# Sequence changes in a minibinder against bacterial CDP-paratose 2-epimerase

The target is bacterial CDP-paratose 2-epimerase.

Target sequence: MRAHAHIERPLGEVFDFFADATNLERITPPSLEFSIVTPAPIEMRTGTQIDYRLKLNGIPFRWRTEITEWNPPPEADNQRENASFTDVQIKGPYHTWVHKHQFAAIVDEYAGTSFTTHMIDEVQYRLPLWPFGAPALPLVKRELRRIFVYRMRALSEAFP

Starting binder sequence: MKRIIKFILFIRLKKENGFMPASIYQYFSINEDEDIEEVKEKFLKEVKEDGDYDVEFIEVEEEQ

Folding the sequences together gives this model.
Amino acid sequence: MRAHAHIERPLGEVFDFFADATNLERITPPSLEFSIVTPAPIEMRTGTQIDYRLKLNGIPFRWRTEITEWNPPPEADNQRENASFTDVQIKGPYHTWVHKHQFAAIVDEYAGTSFTTHMIDEVQYRLPLWPFGAPALPLVKRELRRIFVYRMRALSEAFP
Amino acid sequence: MKRIIKFILFIRLKKENGFMPASIYQYFSINEDEDIEEVKEKFLKEVKEDGDYDVEFIEVEEEQ
Repeated sequence: MRAHAHIERPLGEVFDFFADATNLERITPPSLEFSIVTPAPIEMRTGTQIDYRLKLNGIPFRWRTEITEWNPPPEADNQRENASFTDVQIKGPYHTWVHKHQFAAIVDEYAGTSFTTHMIDEVQYRLPLWPFGAPALPLVKRELRRIFVYRMRALSEAFP
Repeated sequence: MKRIIKFILFIRLKKENGFMPASIYQYFSINEDEDIEEVKEKFLKEVKEDGDYDVEFIEVEEEQ
């Protein structure tokens, strides 16, 4: 699954929102009762592991992820730069989960002062064969779409 | 045997002062005898049931 959005904010501002792990709760649907278990403050870097709690259909789960790539933007936001980070599941409901976050600065050549960030979320996942396998895949695709739609809307509201 | 199709969903998300354009890419495996247009319409029905967002249009690409 991949999602694209344009946020009318500088690259550094958008990336800094994600660099604060406590902001993840703000952009996750309330129905998941998602919370970060790892004590704050959390230093975001390659190798950082984060523990979460969430509920699926009222059943609590624990999820652990690791940051495998952490590529912050350069200090100068007016350069045509990129930023990215990747998190992977260490322990959780999936067999495989890789979430790539990509950010690219877009500057309007004619205005010269407008900043837009092109944000790309890409998730590569596999379900465990037992007990869920292929029959669960349509439900998981639908749920992930709902989660990422909510996430994009919540981000737009965080940057009025 | 199986055909791989990509749906590119173009949407508008309502925000306090207007809307935000976005797009979502999802991949599906379908049987050779399935009609892509019927699969697309079923997907769109599901999308409209799920979301508080407007669908502007959908693109369909078959992976070869």

All structures, and every gain, loss or neutral result described here, are computed rather than measured.

## E56→I

The predicted interaction with the target benefits from E56→I. Neither residue makes a lasting target contact from this position in strand 3. Elsewhere, binder K14 gains a backbone hydrogen bond to target R153, while binder E49 and D50 lose salt bridges to target R142. These shifts do not clearly explain the gain. The change is carried forward.

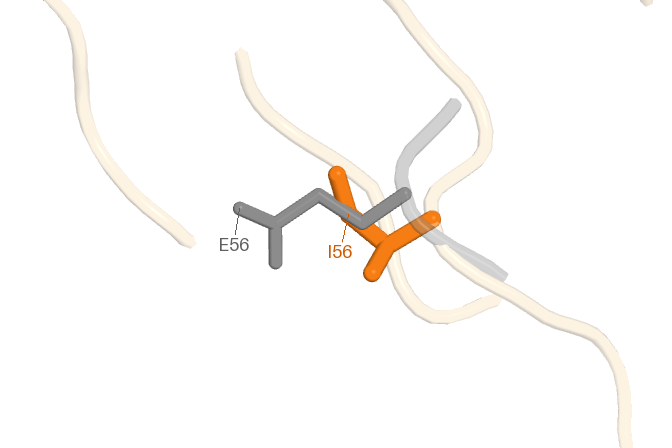
E56→I, with the old side chain gray and the new one orange; target residues, blue in close-ups, are too distant to appear here. Throughout, dashed lines are the polar contacts of just the one model drawn; the discussion ignores those that don't recur across predictions.

## Y53→F

The Y53→F mutant's modelled binding underperforms the best design so far. Both rings rest against target V149 from a binder loop, and the salt bridges to target R142 return. The tyrosine hydroxyl therefore appears useful, although the contacts do not show why.

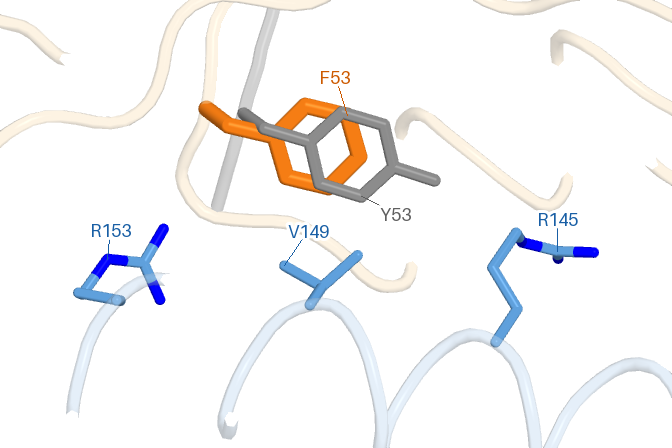
Y53→F with target R145, V149 and R153.

## K14→Y + F28→N + V47→Q

On this prediction, K14→Y + F28→N + V47→Q would make binding far weaker. Beforehand, the three binder residues meet target R153, K141 and R145, respectively; the mutant cannot be placed reliably. Making two hydrophobic contact residues polar may contribute, but no change is isolated.

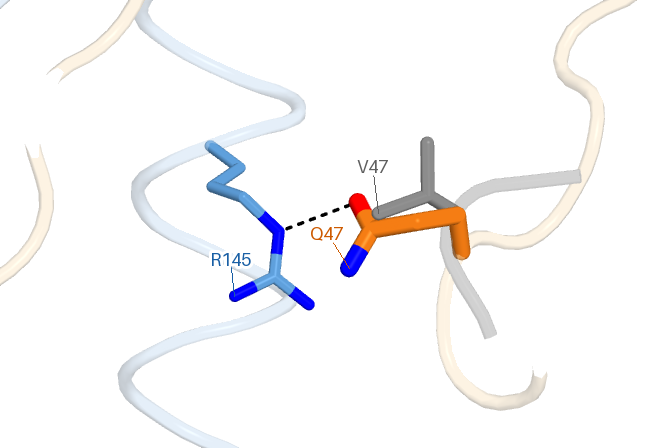
V47→Q with target R145.

## L9→K + L13→V + Q26→N

With L9→K + L13→V + Q26→N, the binder is expected to bind much less strongly. Originally, binder L9 grazes target R145, L13 lies against target M152, and Q26 hydrogen-bonds to target R145 and the K141 backbone. The mutant has no dependable binding geometry, so charge repulsion at position 9 and reduced reach at 13 and 26 are only possible causes.

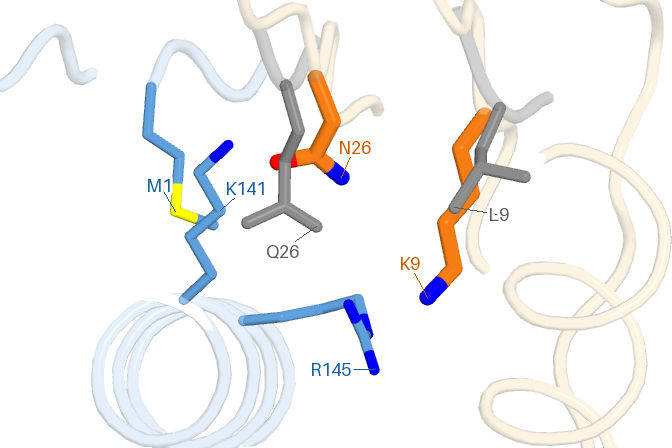
Q26→N and L9→K, laid onto the earlier design's pose, with target M1, K141 and R145.

## M20→N

In silico, the affinity of the M20→N mutant declines relative to the best design so far. The methionine in binder strand 2 sits against target S156, whereas asparagine only brushes target H6 and S156. The shorter, polar side chain probably covers this surface less well.

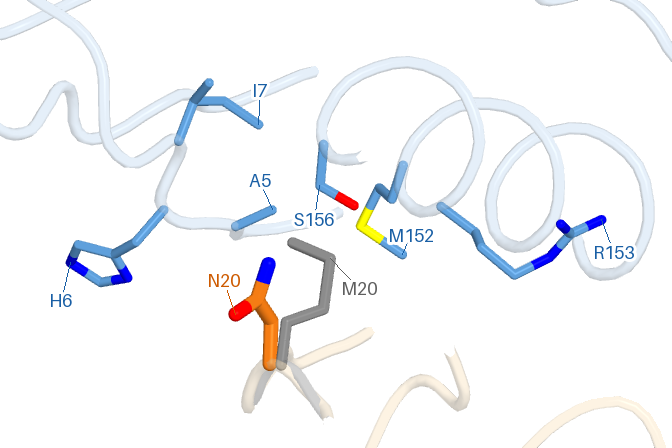
M20→N with target A5, H6, I7, M152, R153 and S156.

## F43→Y + V47→A

When F43→Y + V47→A is applied, predicted binding stays about the same. In helix 1, either ring at position 43 only skims target R145, while alanine loosens the contact valine makes with that arginine. Regained salt bridges from binder E49 and D50 to target R142 may compensate. The pair is not kept.

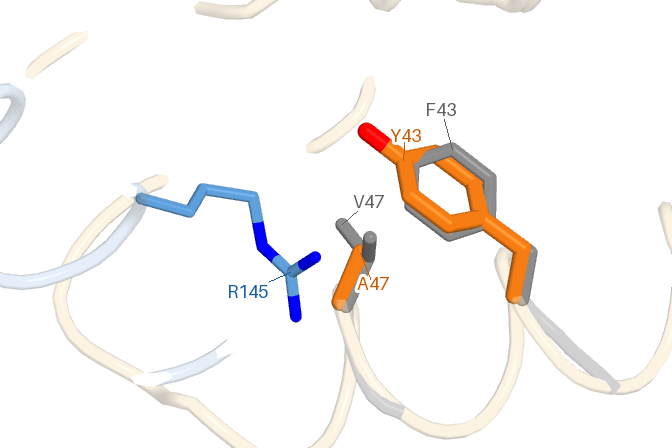
V47→A and F43→Y with target R145.

## K14→P + Y53→F

The computed interaction suffers with K14→P + Y53→F. Proline in strand 1 loses the backbone hydrogen bond to target R153, while binder F53 still meets target V149. A new salt bridge from binder K15 to target E8 does not rescue the mutant. Because Y53→F is unfavorable alone, proline need not be responsible.

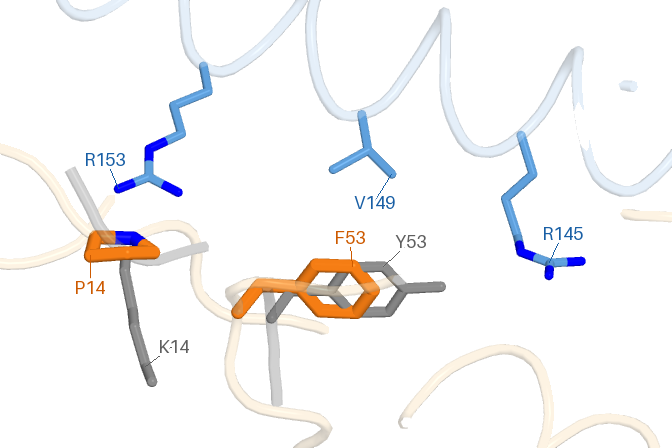
Y53→F and K14→P with target R145, V149 and R153.

## K14→A + D50→A

The K14→A + D50→A mutant's predicted binding falls far below that of the best design so far. Binder position 14 loses its backbone hydrogen bond to target R153, and position 50, in helix 1, loses its salt bridge to target R145. Removing a negative charge beside an arginine-rich helix is plausibly costly, although the two effects are not separated.

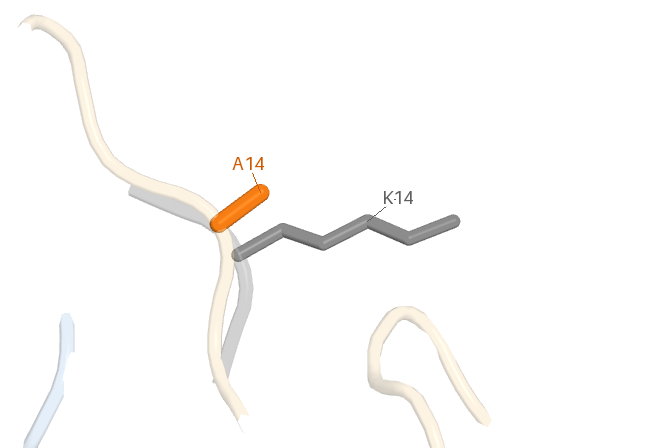
K14→A, with no target residue near enough to draw.

## V47→W

According to the prediction, V47→W would weaken binding greatly. Valine contacts target R145, and tryptophan reaches target V149 as well. The added contact does not explain the loss, but the bulky indole may crowd the junction between the binder and target helices.

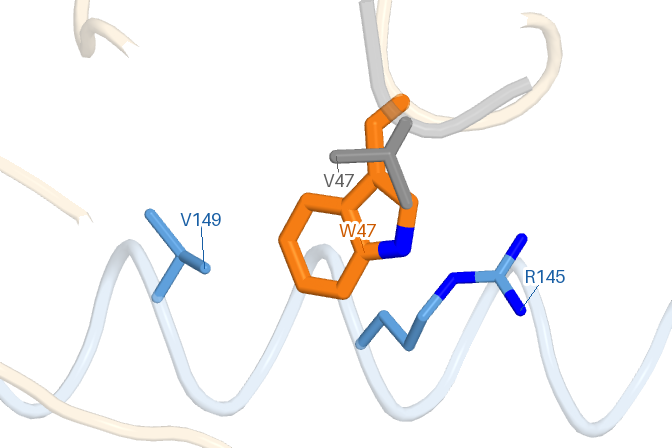
V47→W with target R145 and V149.

## L13→F + K14→P + F43→Y

A binder carrying L13→F + K14→P + F43→Y is expected to bind more strongly. Where leucine meets only target M152, phenylalanine spans target V149, M152 and R153. Proline gives up the hydrogen bond to target R153, and binder Y43 settles against target R145, which phenylalanine only skims. Binder K15 gains a salt bridge to target E8, and binder P21 pairs its backbone with target H6, although Q26 loses its hydrogen bond to target R145.

Broader packing and longer strand pairing may explain the gain, but no single change can take the credit. All three are carried forward.

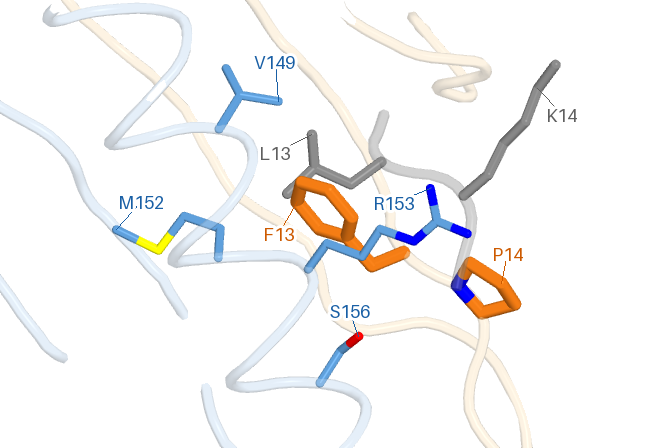
L13→F and K14→P with target V149, M152, R153 and S156.

## S29→V + V47→A + V60→A

Computed affinity for S29→V + V47→A + V60→A drops below that of the best design so far. Binder position 29 still grazes target K141, 47 still meets target R145, and 60 remains without stable contact. Elsewhere, binder Q26 and Y53 lose packing against target R145 and R153, respectively, which may account for the decline.

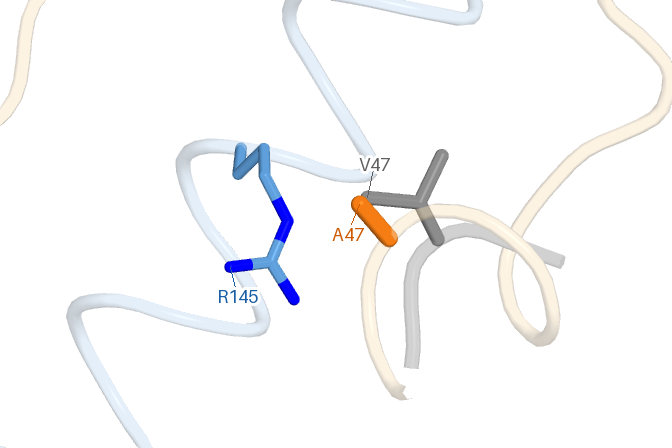
V47→A with target R145.

## E46→S + V60→A

With E46→S + V60→A applied, modelled binding persists essentially unchanged. In helix 1, serine replaces glutamate's salt bridge to target R145 with hydrogen bonds to target R142 and R145, possibly an even exchange. Binder position 60 again has no lasting contact. Neither change is kept.

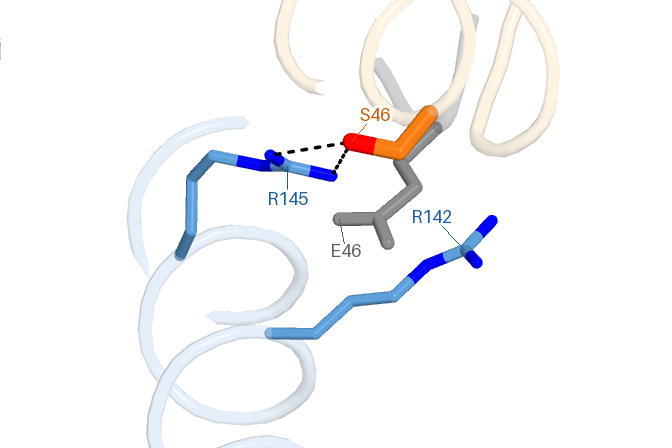
E46→S with target R142 and R145.

## E46→D + E49→K + Y53→M

The predicted interaction suffers under E46→D + E49→K + Y53→M. The shorter aspartate loses the salt bridge to target R145, and lysine loses the one to target R142. Methionine retains tyrosine's contact with target V149 but not with R153. Poorer charge matching and reduced packing could both contribute.

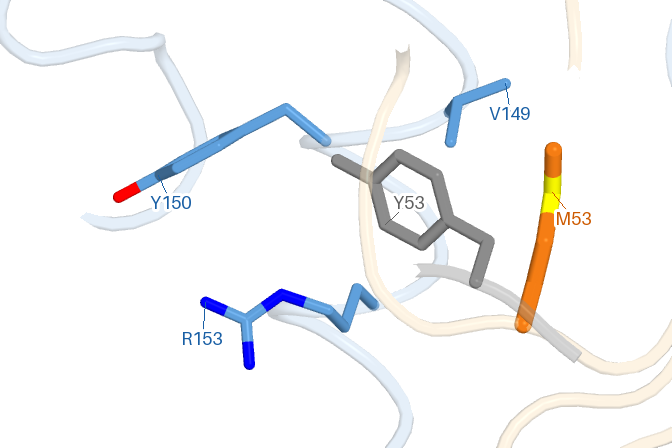
Y53→M with target V149, Y150 and R153.

## E49→H + D50→A + Y53→F

In the model, binding by E49→H + D50→A + Y53→F greatly underperforms the best design so far. Binder positions 49 and 50 lose their salt bridges to target R142, and 50 also releases target R145 and R146. Binder F53 keeps target V149 but loses R153. Both mutants containing D50→A fare very poorly, suggesting that the aspartate matters, though it is never changed alone.

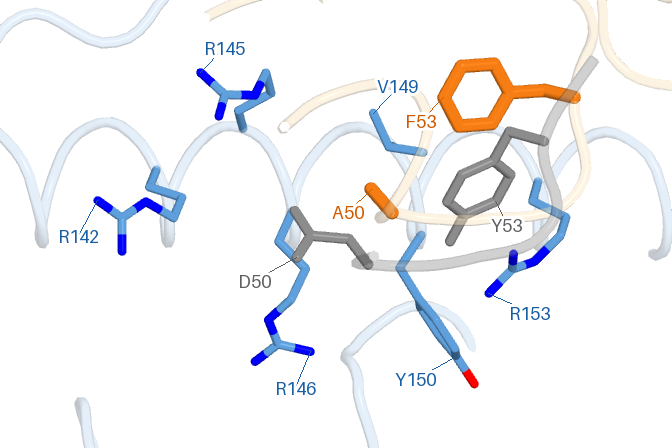
D50→A and Y53→F with target R142, R145, R146, V149, Y150 and R153.

## V47→A + V55→I

On this prediction, V47→A + V55→I would make little difference to binding. Alanine maintains valine's contact with target R145, and loop position 55 has no stable contact before or after. A new salt bridge from binder E46 to target R142 may offset packing lost by binder I24 and Q26. The pair is set aside.

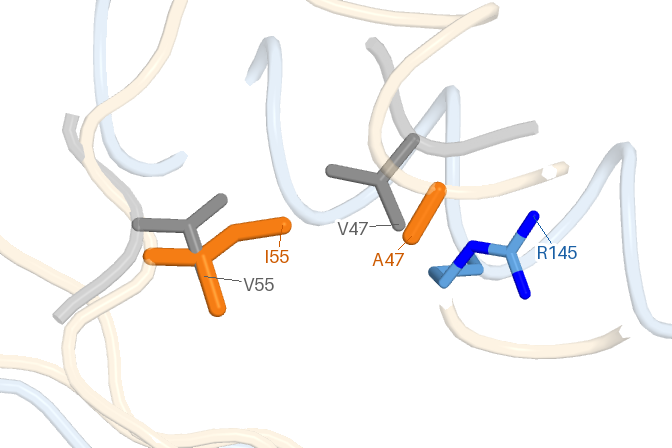
V47→A and V55→I with target R145.

## M1→G + Y27→D

Changed by M1→G + Y27→D, the binder is predicted to bind more strongly. Its first residue makes no lasting contact in either form, and position 27 in strand 2 retains its backbone hydrogen bond to target K141. The contacts leave the gain unexplained, although aspartate might suit the positive charge nearby. Both changes are carried forward.

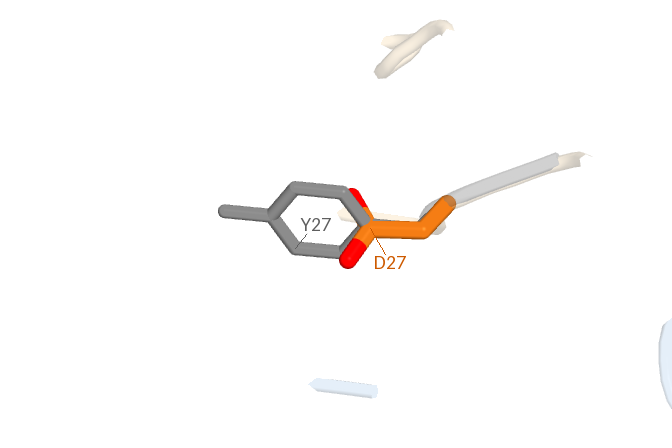
Y27→D, with no target residue near enough to draw.

## V47→A

In silico, V47→A lowers affinity relative to the best design so far. Alanine still meets target R145, but binder E46 shifts its salt bridge from target R145 to R142, and binder I24 and Y53 lose contact with target F148 and R153, respectively. Valine may help seat its neighbors. That role appears to depend on context, since two earlier mutants containing V47→A are neutral.

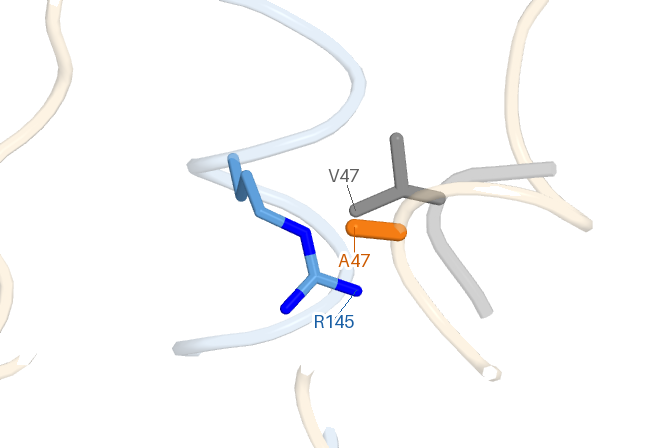
V47→A with target R145.

## The resulting design

The best design overall carries M1→G + L13→F + K14→P + Y27→D + F43→Y + E56→I. Its predicted binding is far better than that of the starting design, and its interface is modelled with confidence.

Final binder sequence: GKRIIKFILFIRFPKENGFMPASIYQDFSINEDEDIEEVKEKYLKEVKEDGDYDVIFIEVEEEQ

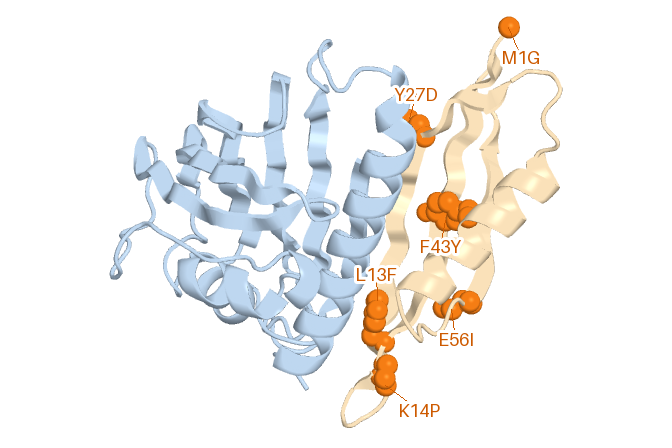
The whole final complex, with the target pale blue, the binder pale orange and side chains that differ from the start as orange spheres.

## What the predictions favor

The predictions favor a binder that pairs with the target's N-terminal strand while covering its arginine-rich helix. Binder P21, S23 and Y25 form backbone hydrogen bonds with target H6, H4 and R2, and binder Q26, D27 and F28 hold target K141. Nonpolar side chains at binder F13, M20, A22 and I24 cover the target surface from F148 to S156. An aromatic residue at 13 and an acid at 27 belong to favorable combinations, but neither is tested alone.

Facing target R142, R145 and R146, the favored binder helix presents acids at 49 and especially 50, while 46 appears to accept glutamate or serine. Binder Y43 and a compact valine at 47 lie against target R145, and tyrosine at 53 spans target V149 and R153.

The predictions argue against tryptophan at binder position 47, asparagine at 20 and phenylalanine at 53; alanine at 47 is at best neutral in the mutants tried. They also disfavor combinations that remove the acids at 49 and 50, make 28 and 47 polar, or shorten 13 and 26 while adding a positive charge at 9.